Editing a nanobody against a PqqD family protein

The target was a PqqD family protein from the Terrabacteria group.

Target sequence: MIASKTVYKFANNILKRFETGYDSGTYYLYNVTDDVLWAGNYSCKLLLDLLDGEKNTGELKEEFKNILQIDDINAINHSVDVILQELIQKGMIVEV

Starting nanobody sequence: EVQLVESGGGLVQAGGSLRLSCVASGISISRNLLAWYRQPPGNERDWVATILDESATYADSVKGRFTVSRDNAKNTLYLQMNSLEPEDTATYYCWDLDYNIWGQGTLVTVSS

Modelled complex:
Amino acid sequence: MIASKTVYKFANNILKRFETGYDSGTYYLYNVTDDVLWAGNYSCKLLLDLLDGEKNTGELKEEFKNILQIDDINAINHSVDVILQELIQKGMIVEV
Amino acid sequence: EVQLVESGGGLVQAGGSLRLSCVASGISISRNLLAWYRQPPGNERDWVATILDESATYADSVKGRFTVSRDNAKNTLYLQMNSLEPEDTATYYCWDLDYNIWGQGTLVTVSS
């Protein structure tokens, strides 16, 4: 479980690319330093577009809920935690 | 028609195991964030587990006993439930974040 006050930003040397024309699109992140590629979907892109190095995880969850228009806050909270956990594991995002 | 259908529920003795399936139709679940929830009789729906790609998280009450997994070729989400306890008795639902859809549920009853 990721603490709600923690602030994340993209790691250094992350290349980002959103490829359209298939489904709702594929969001690629490439960590040049570690040579790691990650591919997510449009919902992941919507969350990651909110990362500004200032918003904490609690604020991200609230904004993500509003963007997706999903009323179930518990479902949103667990969803954000898993997305962030995967990107931390892949070295794509770091704690500020 | 976009649909999630759970199956695999039933009556099992405490200490037993069950494997639940959630088959998706009308959508591909690859790269989607998927979750299992459960609703005990007379109670609210509780979170069980969430999976995205290689990452999974679990409620404390099921950690170490339950494992969520996915088979993209079969468009199916699984929940392996081991060391079942009477308090695991519930209707189990799967959920897809990207479509915000729920299955109709499958009943698991754990007898003492």
């Amino acid at each position: 479980m990721i603490a709600s006050k923690t602030v994340y930003k993209f790691a250094n040397n992350i290349l980002k690319r959103f490829e359209t024309g298939y489904d709702s699109g594929t969001y690629y992140l490439y960590n040049v330093t570690d040579d790691v590629l990650w591919a997510g979907n449009y919902s992941c892109k919507l969350l990651l577009d909110l990362l500004d190095g200032e918003k904490n995880t609690g604020e991200l969850k609230e904004e993500f809920k509003n963007i997706l228009q999903i009323d179930d806050i518990n479902a949103i909270n667990h969803s954000v935690d898993v997305i962030l956990q995967e990107l931390i594991q892949k070295g794509m995002i770091v704690e500020v | 028609e976009v649909q999630l259908v759970e199956s695999g529920g039933g009556l099992v003795q405490a200490g037993g195991s069950l494997r639940l399936s959630c088959v998706a139709s009308g959508i591909s679940i690859s790269r989607n964030l998927l979750a299992w929830y459960r609703q005990p009789p007379g109670n609210e729906r509780d979170w069980v587990a969430t999976i995205l790609d290689e990452s999974a998280t679990y409620a404390d009450s099921v950690k170490g006993r339950f494992t969520v997994s996915r088979d993209n070729a079969k468009n199916t989400l699984y929940l392996q439930m081991n060391s079942l306890e009477p308090e695991d008795t519930a209707t189990y639902y799967c959920w897809d974040l990207d479509y915000n859809i729920w299955g109709q549920g499958t009943l698991v009853t754990v007898s003492s």

All structures here were computed, and each effect on binding was estimated from how the modelled interface scored, not measured.

The first mutant was Asp53Asn, in the nanobody's CDR2 (numbering runs sequentially along each chain), and predicted affinity rose. Asp53 had held its negative charge close to the target's Glu86. The neutral asparagine instead lay against Glu86 and hydrogen-bonded to it and to the backbone of the target's Ala39. Turning a repulsion into a hydrogen bond, with almost no change in size, probably explains the gain. This mutant became the parent, the design on which further edits were made.

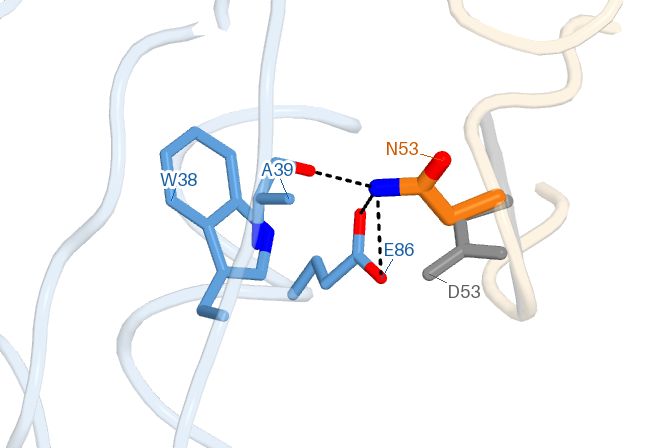
Asp53Asn beside the target's Trp38, Ala39 and Glu86, with the old side chain in gray, the new one in orange and target residues in blue. Each close-up shows one of several predicted models, with close polar atoms joined by dashes; a bond that most other predictions lack is treated as absent in the text.

Asn53Tyr/Leu97Ile was strongly disfavored by the calculation. Tyr53 rested on the target's Trp38, Ala39 and Glu86 but lacked the hydrogen bond to Glu86. In CDR3, Leu97 had sat against the target's Phe64, Leu68 and Ser79, whereas isoleucine, which branches closer to the backbone, only grazed Ser79. Either loss could have been responsible.

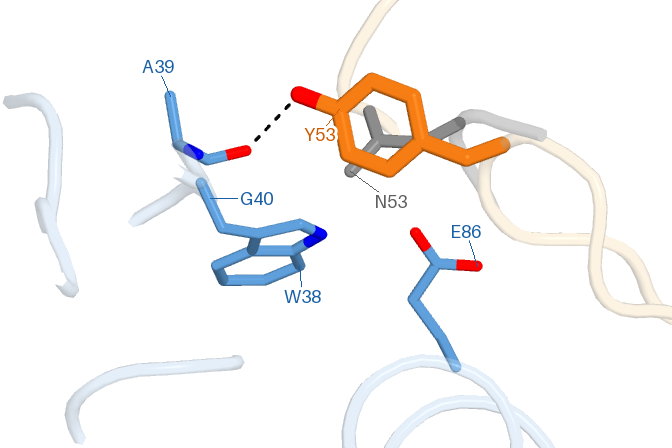
Asn53Tyr with the target's Trp38, Ala39, Gly40 and Glu86.

With Asn53Arg/Leu97Phe, predicted affinity fell sharply. Arginine might seem a natural partner for the target's Glu86, and phenylalanine for the greasy patch around its Phe64, but both are larger than the residues they replaced. The complex could not be modelled with confidence, so there were no reliable contacts to explain the fall.

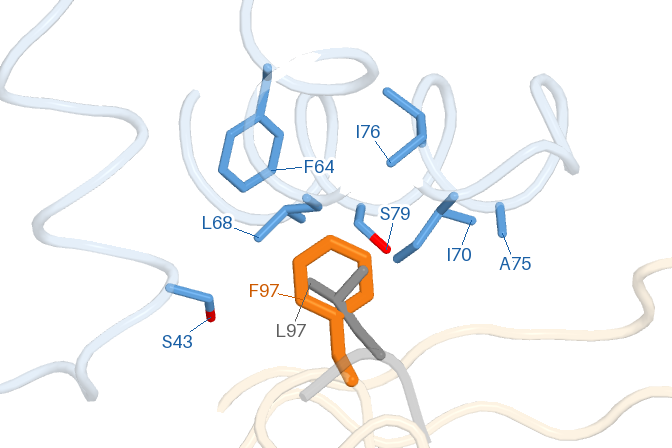
Leu97Phe among the target's Phe64, Leu68, Ile70, Ile76 and Ser79.

Leu97Phe/Asp98Asn also brought a large drop in predicted affinity. The parent's Asp98 hydrogen-bonded to the target's Asn41 and Ser43, which asparagine could in principle do too. Again the nanobody's placement was too uncertain to interpret, although the shared Leu97Phe edit was now a suspect.

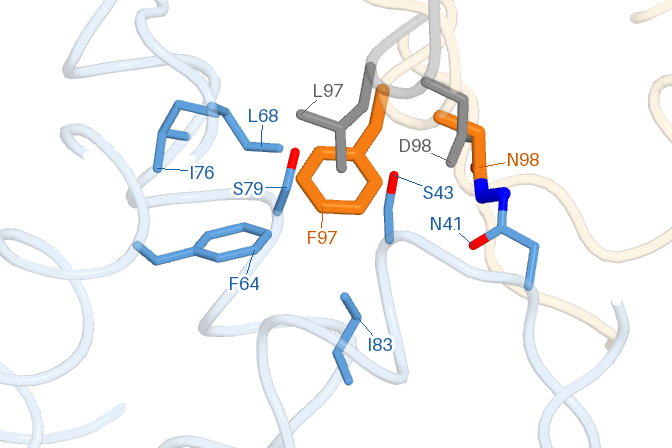
Leu97Phe/Asp98Asn near the target's Asn41, Ser43, Phe64 and Leu68.

The calculation favored Glu54Ile/Thr57Leu, a pair of CDR2 edits. Glu54 had formed a salt bridge with the target's Lys90 but also sat near the like-charged Glu86. Isoleucine gave up both interactions and only brushed Glu86, to which the nanobody's Asn53 gained a backbone hydrogen bond. Leu57 extended threonine's contact with the target's Val82 to Asp81 and Gln85 on the same helix. Charge relief, broader packing or both may have helped, and this mutant became the new parent.

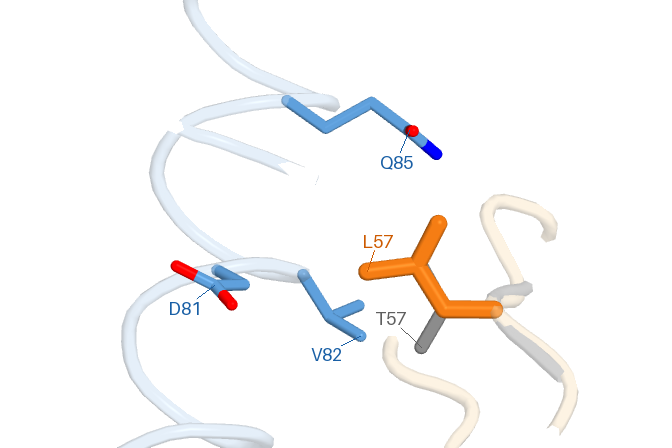
Thr57Leu against the target's Asp81, Val82 and Gln85.

Leu33Arg, in CDR1, lowered predicted affinity steeply. Leu33 had nestled against the target's Ser79 and Ile83, and the mutant yielded no trustworthy arrangement of the complex. A long, charged side chain would plausibly be hard to bury on this largely nonpolar helix face.

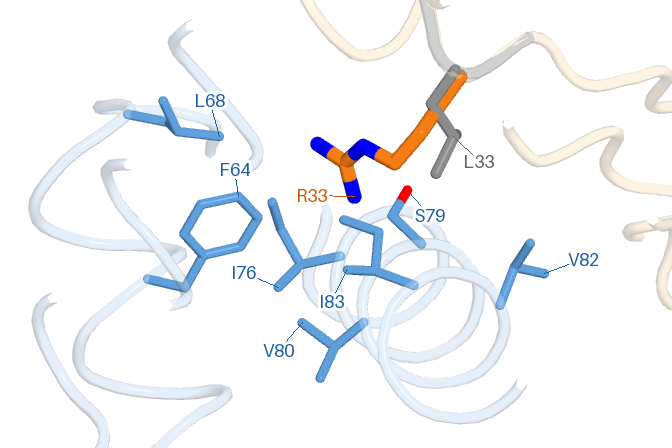
Leu33Arg laid onto the parent's pose, with the target's Phe64, Leu68, Ser79, Val82 and Ile83.

Next came Leu97Phe on its own, and it was heavily disfavored. The ring kept leucine's contacts with the target's Phe64, Leu68 and Ser79 and reached Ile70 and Ile76 as well. Nearby, however, the nanobody's Tyr37 lost its contact with the target's Ala75, and its Asn100 came away from Ile70. The extra bulk may have pushed these neighbors off the surface. Touching more residues did not mean a better fit, and this edit could by itself account for the earlier pairs that contained it.

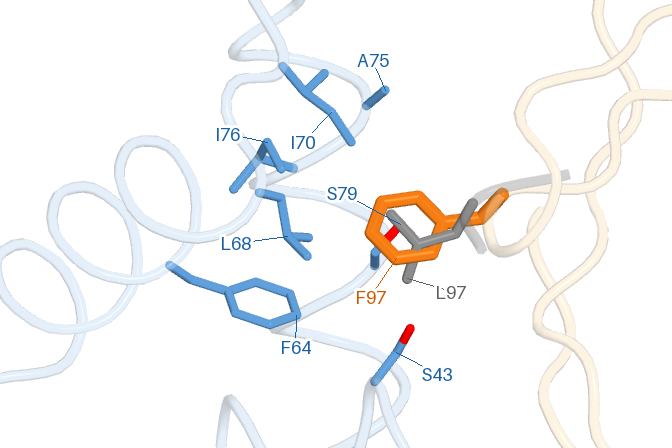
Leu97Phe with the target's Phe64, Leu68, Ile70, Ala75, Ile76 and Ser79.

Predicted affinity fell a long way with Asn53Tyr alone. Asparagine had engaged the target's Glu86 through both side chain and backbone, while tyrosine left Glu86 and leaned only on Ala39. The nanobody's Leu52 also lost the target's Ile83. Position 53 appeared to need a compact, neutral group that could donate a hydrogen bond to the glutamate.

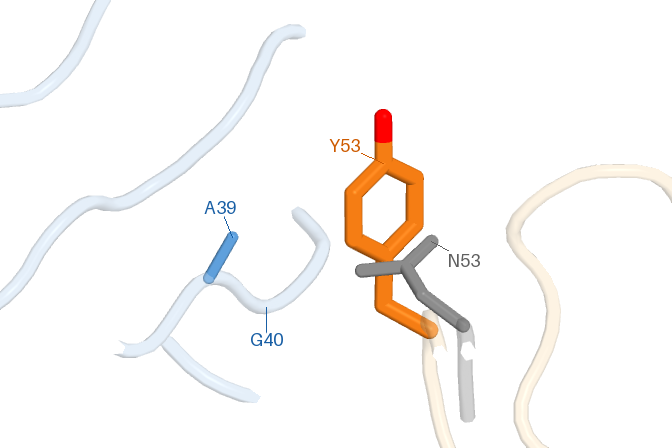
Asn53Tyr near the target's Ala39 and Gly40, with the parent laid onto the mutant's pose.

The calculation came down hard against Leu33Tyr/Leu52Ile. Tyr33 retained the target's Ser79 and Ile83 and added Val82. In CDR2, Leu52 had fitted against the target's Cys44, Ile83 and Glu86, but isoleucine made only glancing contact with Cys44, Val82 and Ile83. Crowding by the ring or looser packing at position 52 could each be the cause.

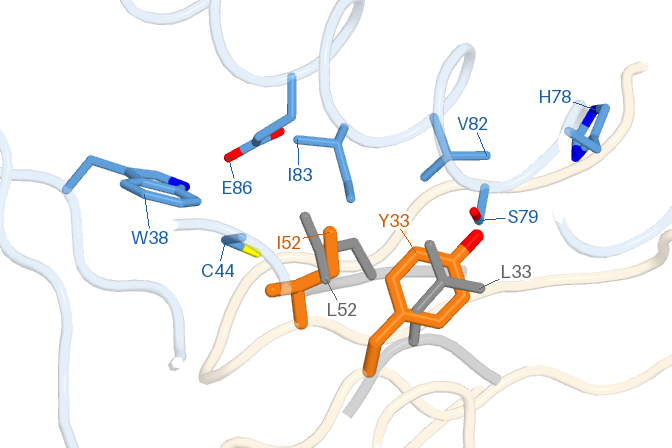
Leu33Tyr/Leu52Ile with the target's Cys44, Ser79, Val82, Ile83 and Glu86.

Trp95Tyr/Asp98Glu, both in CDR3, sent predicted affinity far below the parent's. Yet Tyr95 still lay on the target's Ala75, and Glu98 still hydrogen-bonded to its Asn41 and Ser43. There were small rearrangements elsewhere, such as the nanobody's Tyr37 trading its packing on Ala75 for a hydrogen bond, but the contacts did not clearly explain so large a fall.

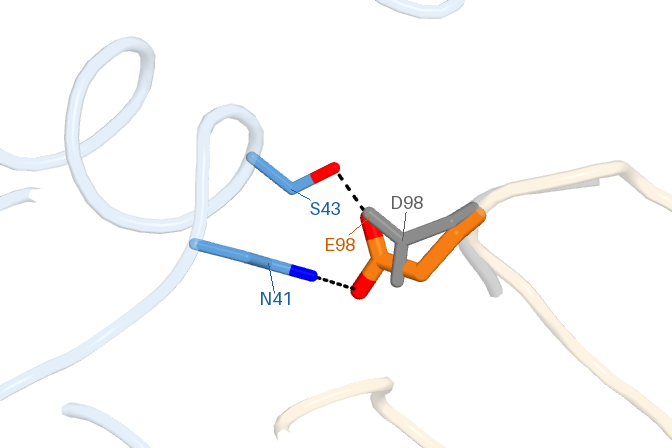
Asp98Glu beside the target's Asn41 and Ser43.

Asp98Leu left predicted affinity about where it was. The hydrogen bonds to the target's Asn41 and Ser43 disappeared, and leucine settled against its Ser24, Tyr42 and Ser43 instead. Packing seems to have made up for the polar contacts, or those bonds were worth little to begin with. The parent kept its aspartate.

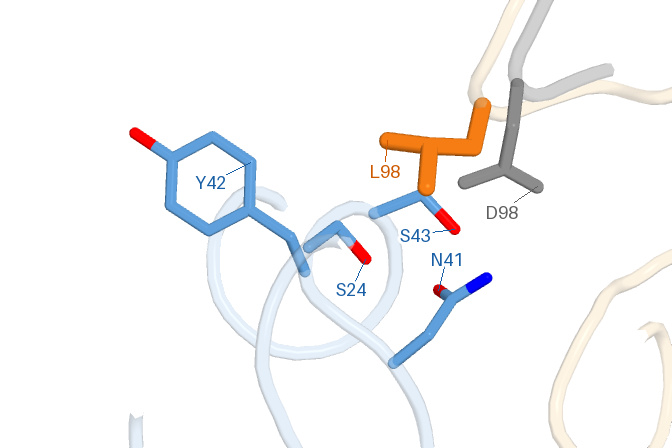
Asp98Leu with the target's Ser24, Asn41, Tyr42 and Ser43.

Leu57Asp made no real difference to the calculation, and the parent stayed as it was. Aspartate gave up leucine's packing along the target's Asp81, Val82 and Gln85, and only skimmed Met1, Val82 and Gln85. That packing was apparently dispensable. This hints that Glu54Ile mattered more in the earlier pair, although it was never tested alone.

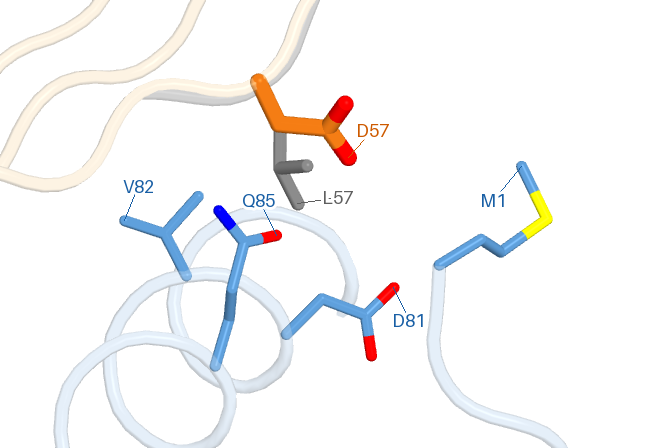
Leu57Asp near the target's Met1, Asp81, Val82 and Gln85.

For Arg31Phe/Leu52Pro, the fall in predicted affinity was large. Arg31, in CDR1, had hydrogen-bonded to the backbone of the target's Ala39 and, through its own backbone, to Asn41, whereas phenylalanine simply rested on Ala39. Pro52 touched the target's Val82 and Glu86 but no longer Cys44 or Ile83, and the neighboring Asn53 lost its hold on Glu86 entirely. Proline restricts the backbone and may have reshaped CDR2, though the pair could not establish that.

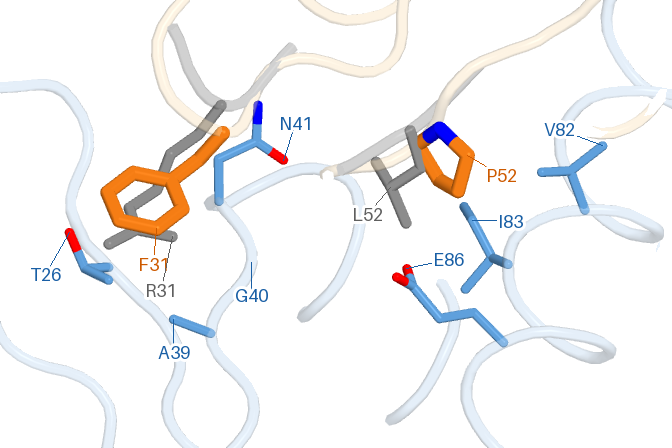
Arg31Phe/Leu52Pro with the target's Ala39, Asn41, Val82, Ile83 and Glu86.

Arg31Asn/Asn53Tyr was likewise strongly disfavored. Asn31 kept the backbone bond to the target's Asn41 and found new partners in Asp23 and the backbone of Gly25. Tyr53 once more abandoned Glu86 for Ala39. Since Asn53Tyr had been very costly alone, it was probably enough to explain the result, and the new CDR1 contacts did not rescue it.

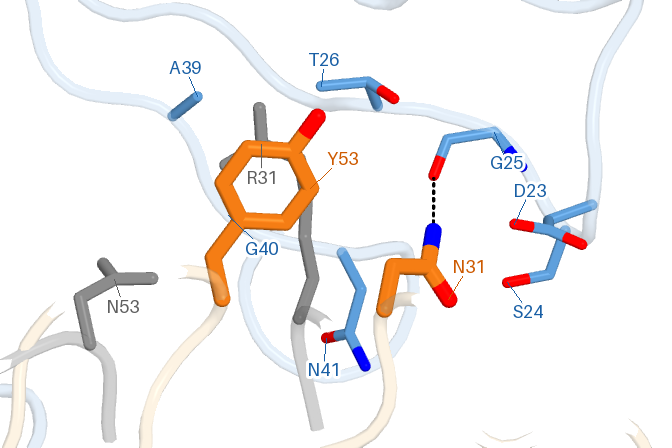
Arg31Asn/Asn53Tyr with the target's Asp23, Gly25, Ala39 and Asn41.

Predicted affinity held roughly steady with Arg31Phe/Asp98Glu, which was not carried forward. Phe31 spread over the target's Thr26, Ala39 and Gly40 while keeping a backbone bond to Asn41. Glu98 hydrogen-bonded to the target's Ser24 and Ser43 and lay against Asn41. Each edit had earlier appeared in a strongly disfavored pair, so their tolerance here pointed toward those partners, Leu52Pro and Trp95Tyr, as the likelier causes.

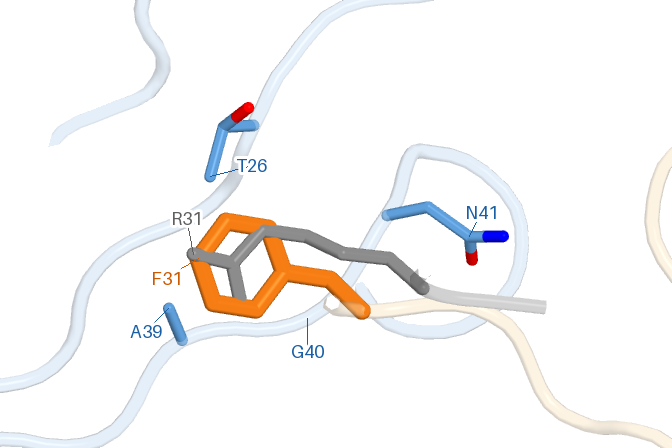
Arg31Phe against the target's Thr26, Ala39, Gly40 and Asn41.

Leu52Trp was neither favored nor disfavored to any clear degree. Tryptophan preserved leucine's contacts with the target's Cys44, Ile83 and Glu86 and added Trp38 and Val82. Meanwhile the nanobody's Arg31 swung from Ala39 to a salt bridge with the target's Asp23, and Asn53 lost its backbone bond to Glu86. Gains and losses may have cancelled. Unlike isoleucine and proline, tryptophan stayed firmly against Cys44 and Ile83, which may matter more here than size.

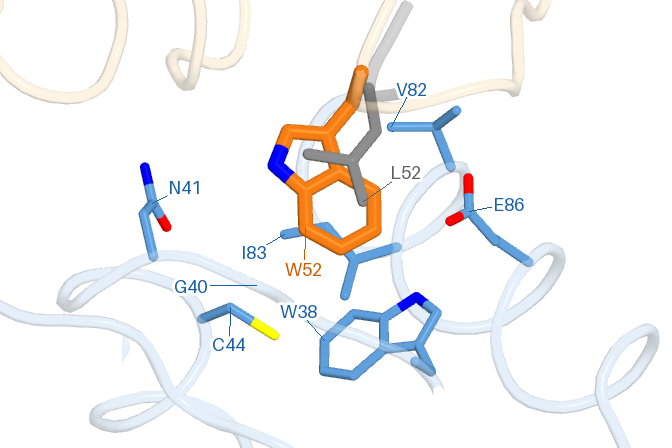
Leu52Trp with the target's Trp38, Cys44, Val82, Ile83 and Glu86.

The best design overall was therefore Asp53Asn/Glu54Ile/Thr57Leu. Its interface was modelled with confidence, and its predicted affinity was far above that of the starting nanobody.

Final nanobody sequence: EVQLVESGGGLVQAGGSLRLSCVASGISISRNLLAWYRQPPGNERDWVATILNISALYADSVKGRFTVSRDNAKNTLYLQMNSLEPEDTATYYCWDLDYNIWGQGTLVTVSS

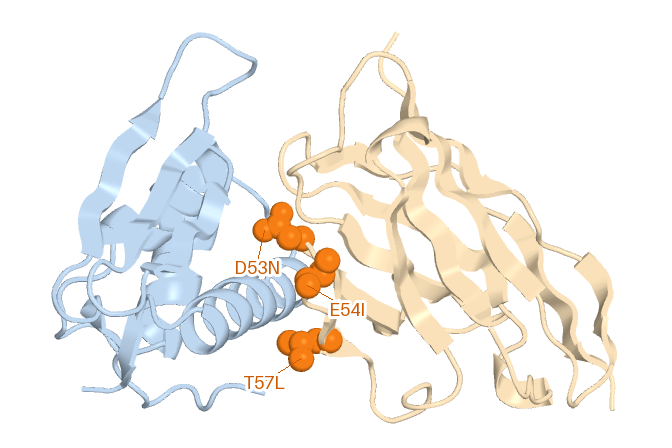
The final complex, with the target in pale blue, the nanobody in pale orange and the side chains that differ from the start as orange spheres.

The predictions favor a binder that covers the target's helix from Ala75 to Glu86 with well-fitted nonpolar side chains and meets Glu86 with a neutral hydrogen-bond donor. On the nanobody, that means asparagine at 53, leucine at 97 against the target's Phe64 and Leu68, and leucine at 33 against its Ser79 and Ile83. Position 52 appears to need a hydrophobic residue that reaches the target's Cys44 and Ile83, with leucine and tryptophan both serving. On less direct evidence, the predictions also favor keeping tryptophan at 95, over the target's Ala75, and an uncharged residue at 54.

Nanobody positions 31, 57 and 98 accepted quite different chemistry, though none of those swaps raised predicted affinity over the final design. The calculation argues against negative charge beside the target's Glu86, tyrosine at 53, phenylalanine at 97 and arginine at 33. Isoleucine at 52 or 97, proline at 52, arginine at 53 and tyrosine at 33 or 95 also deserve caution, although they were seen only in disfavored pairs.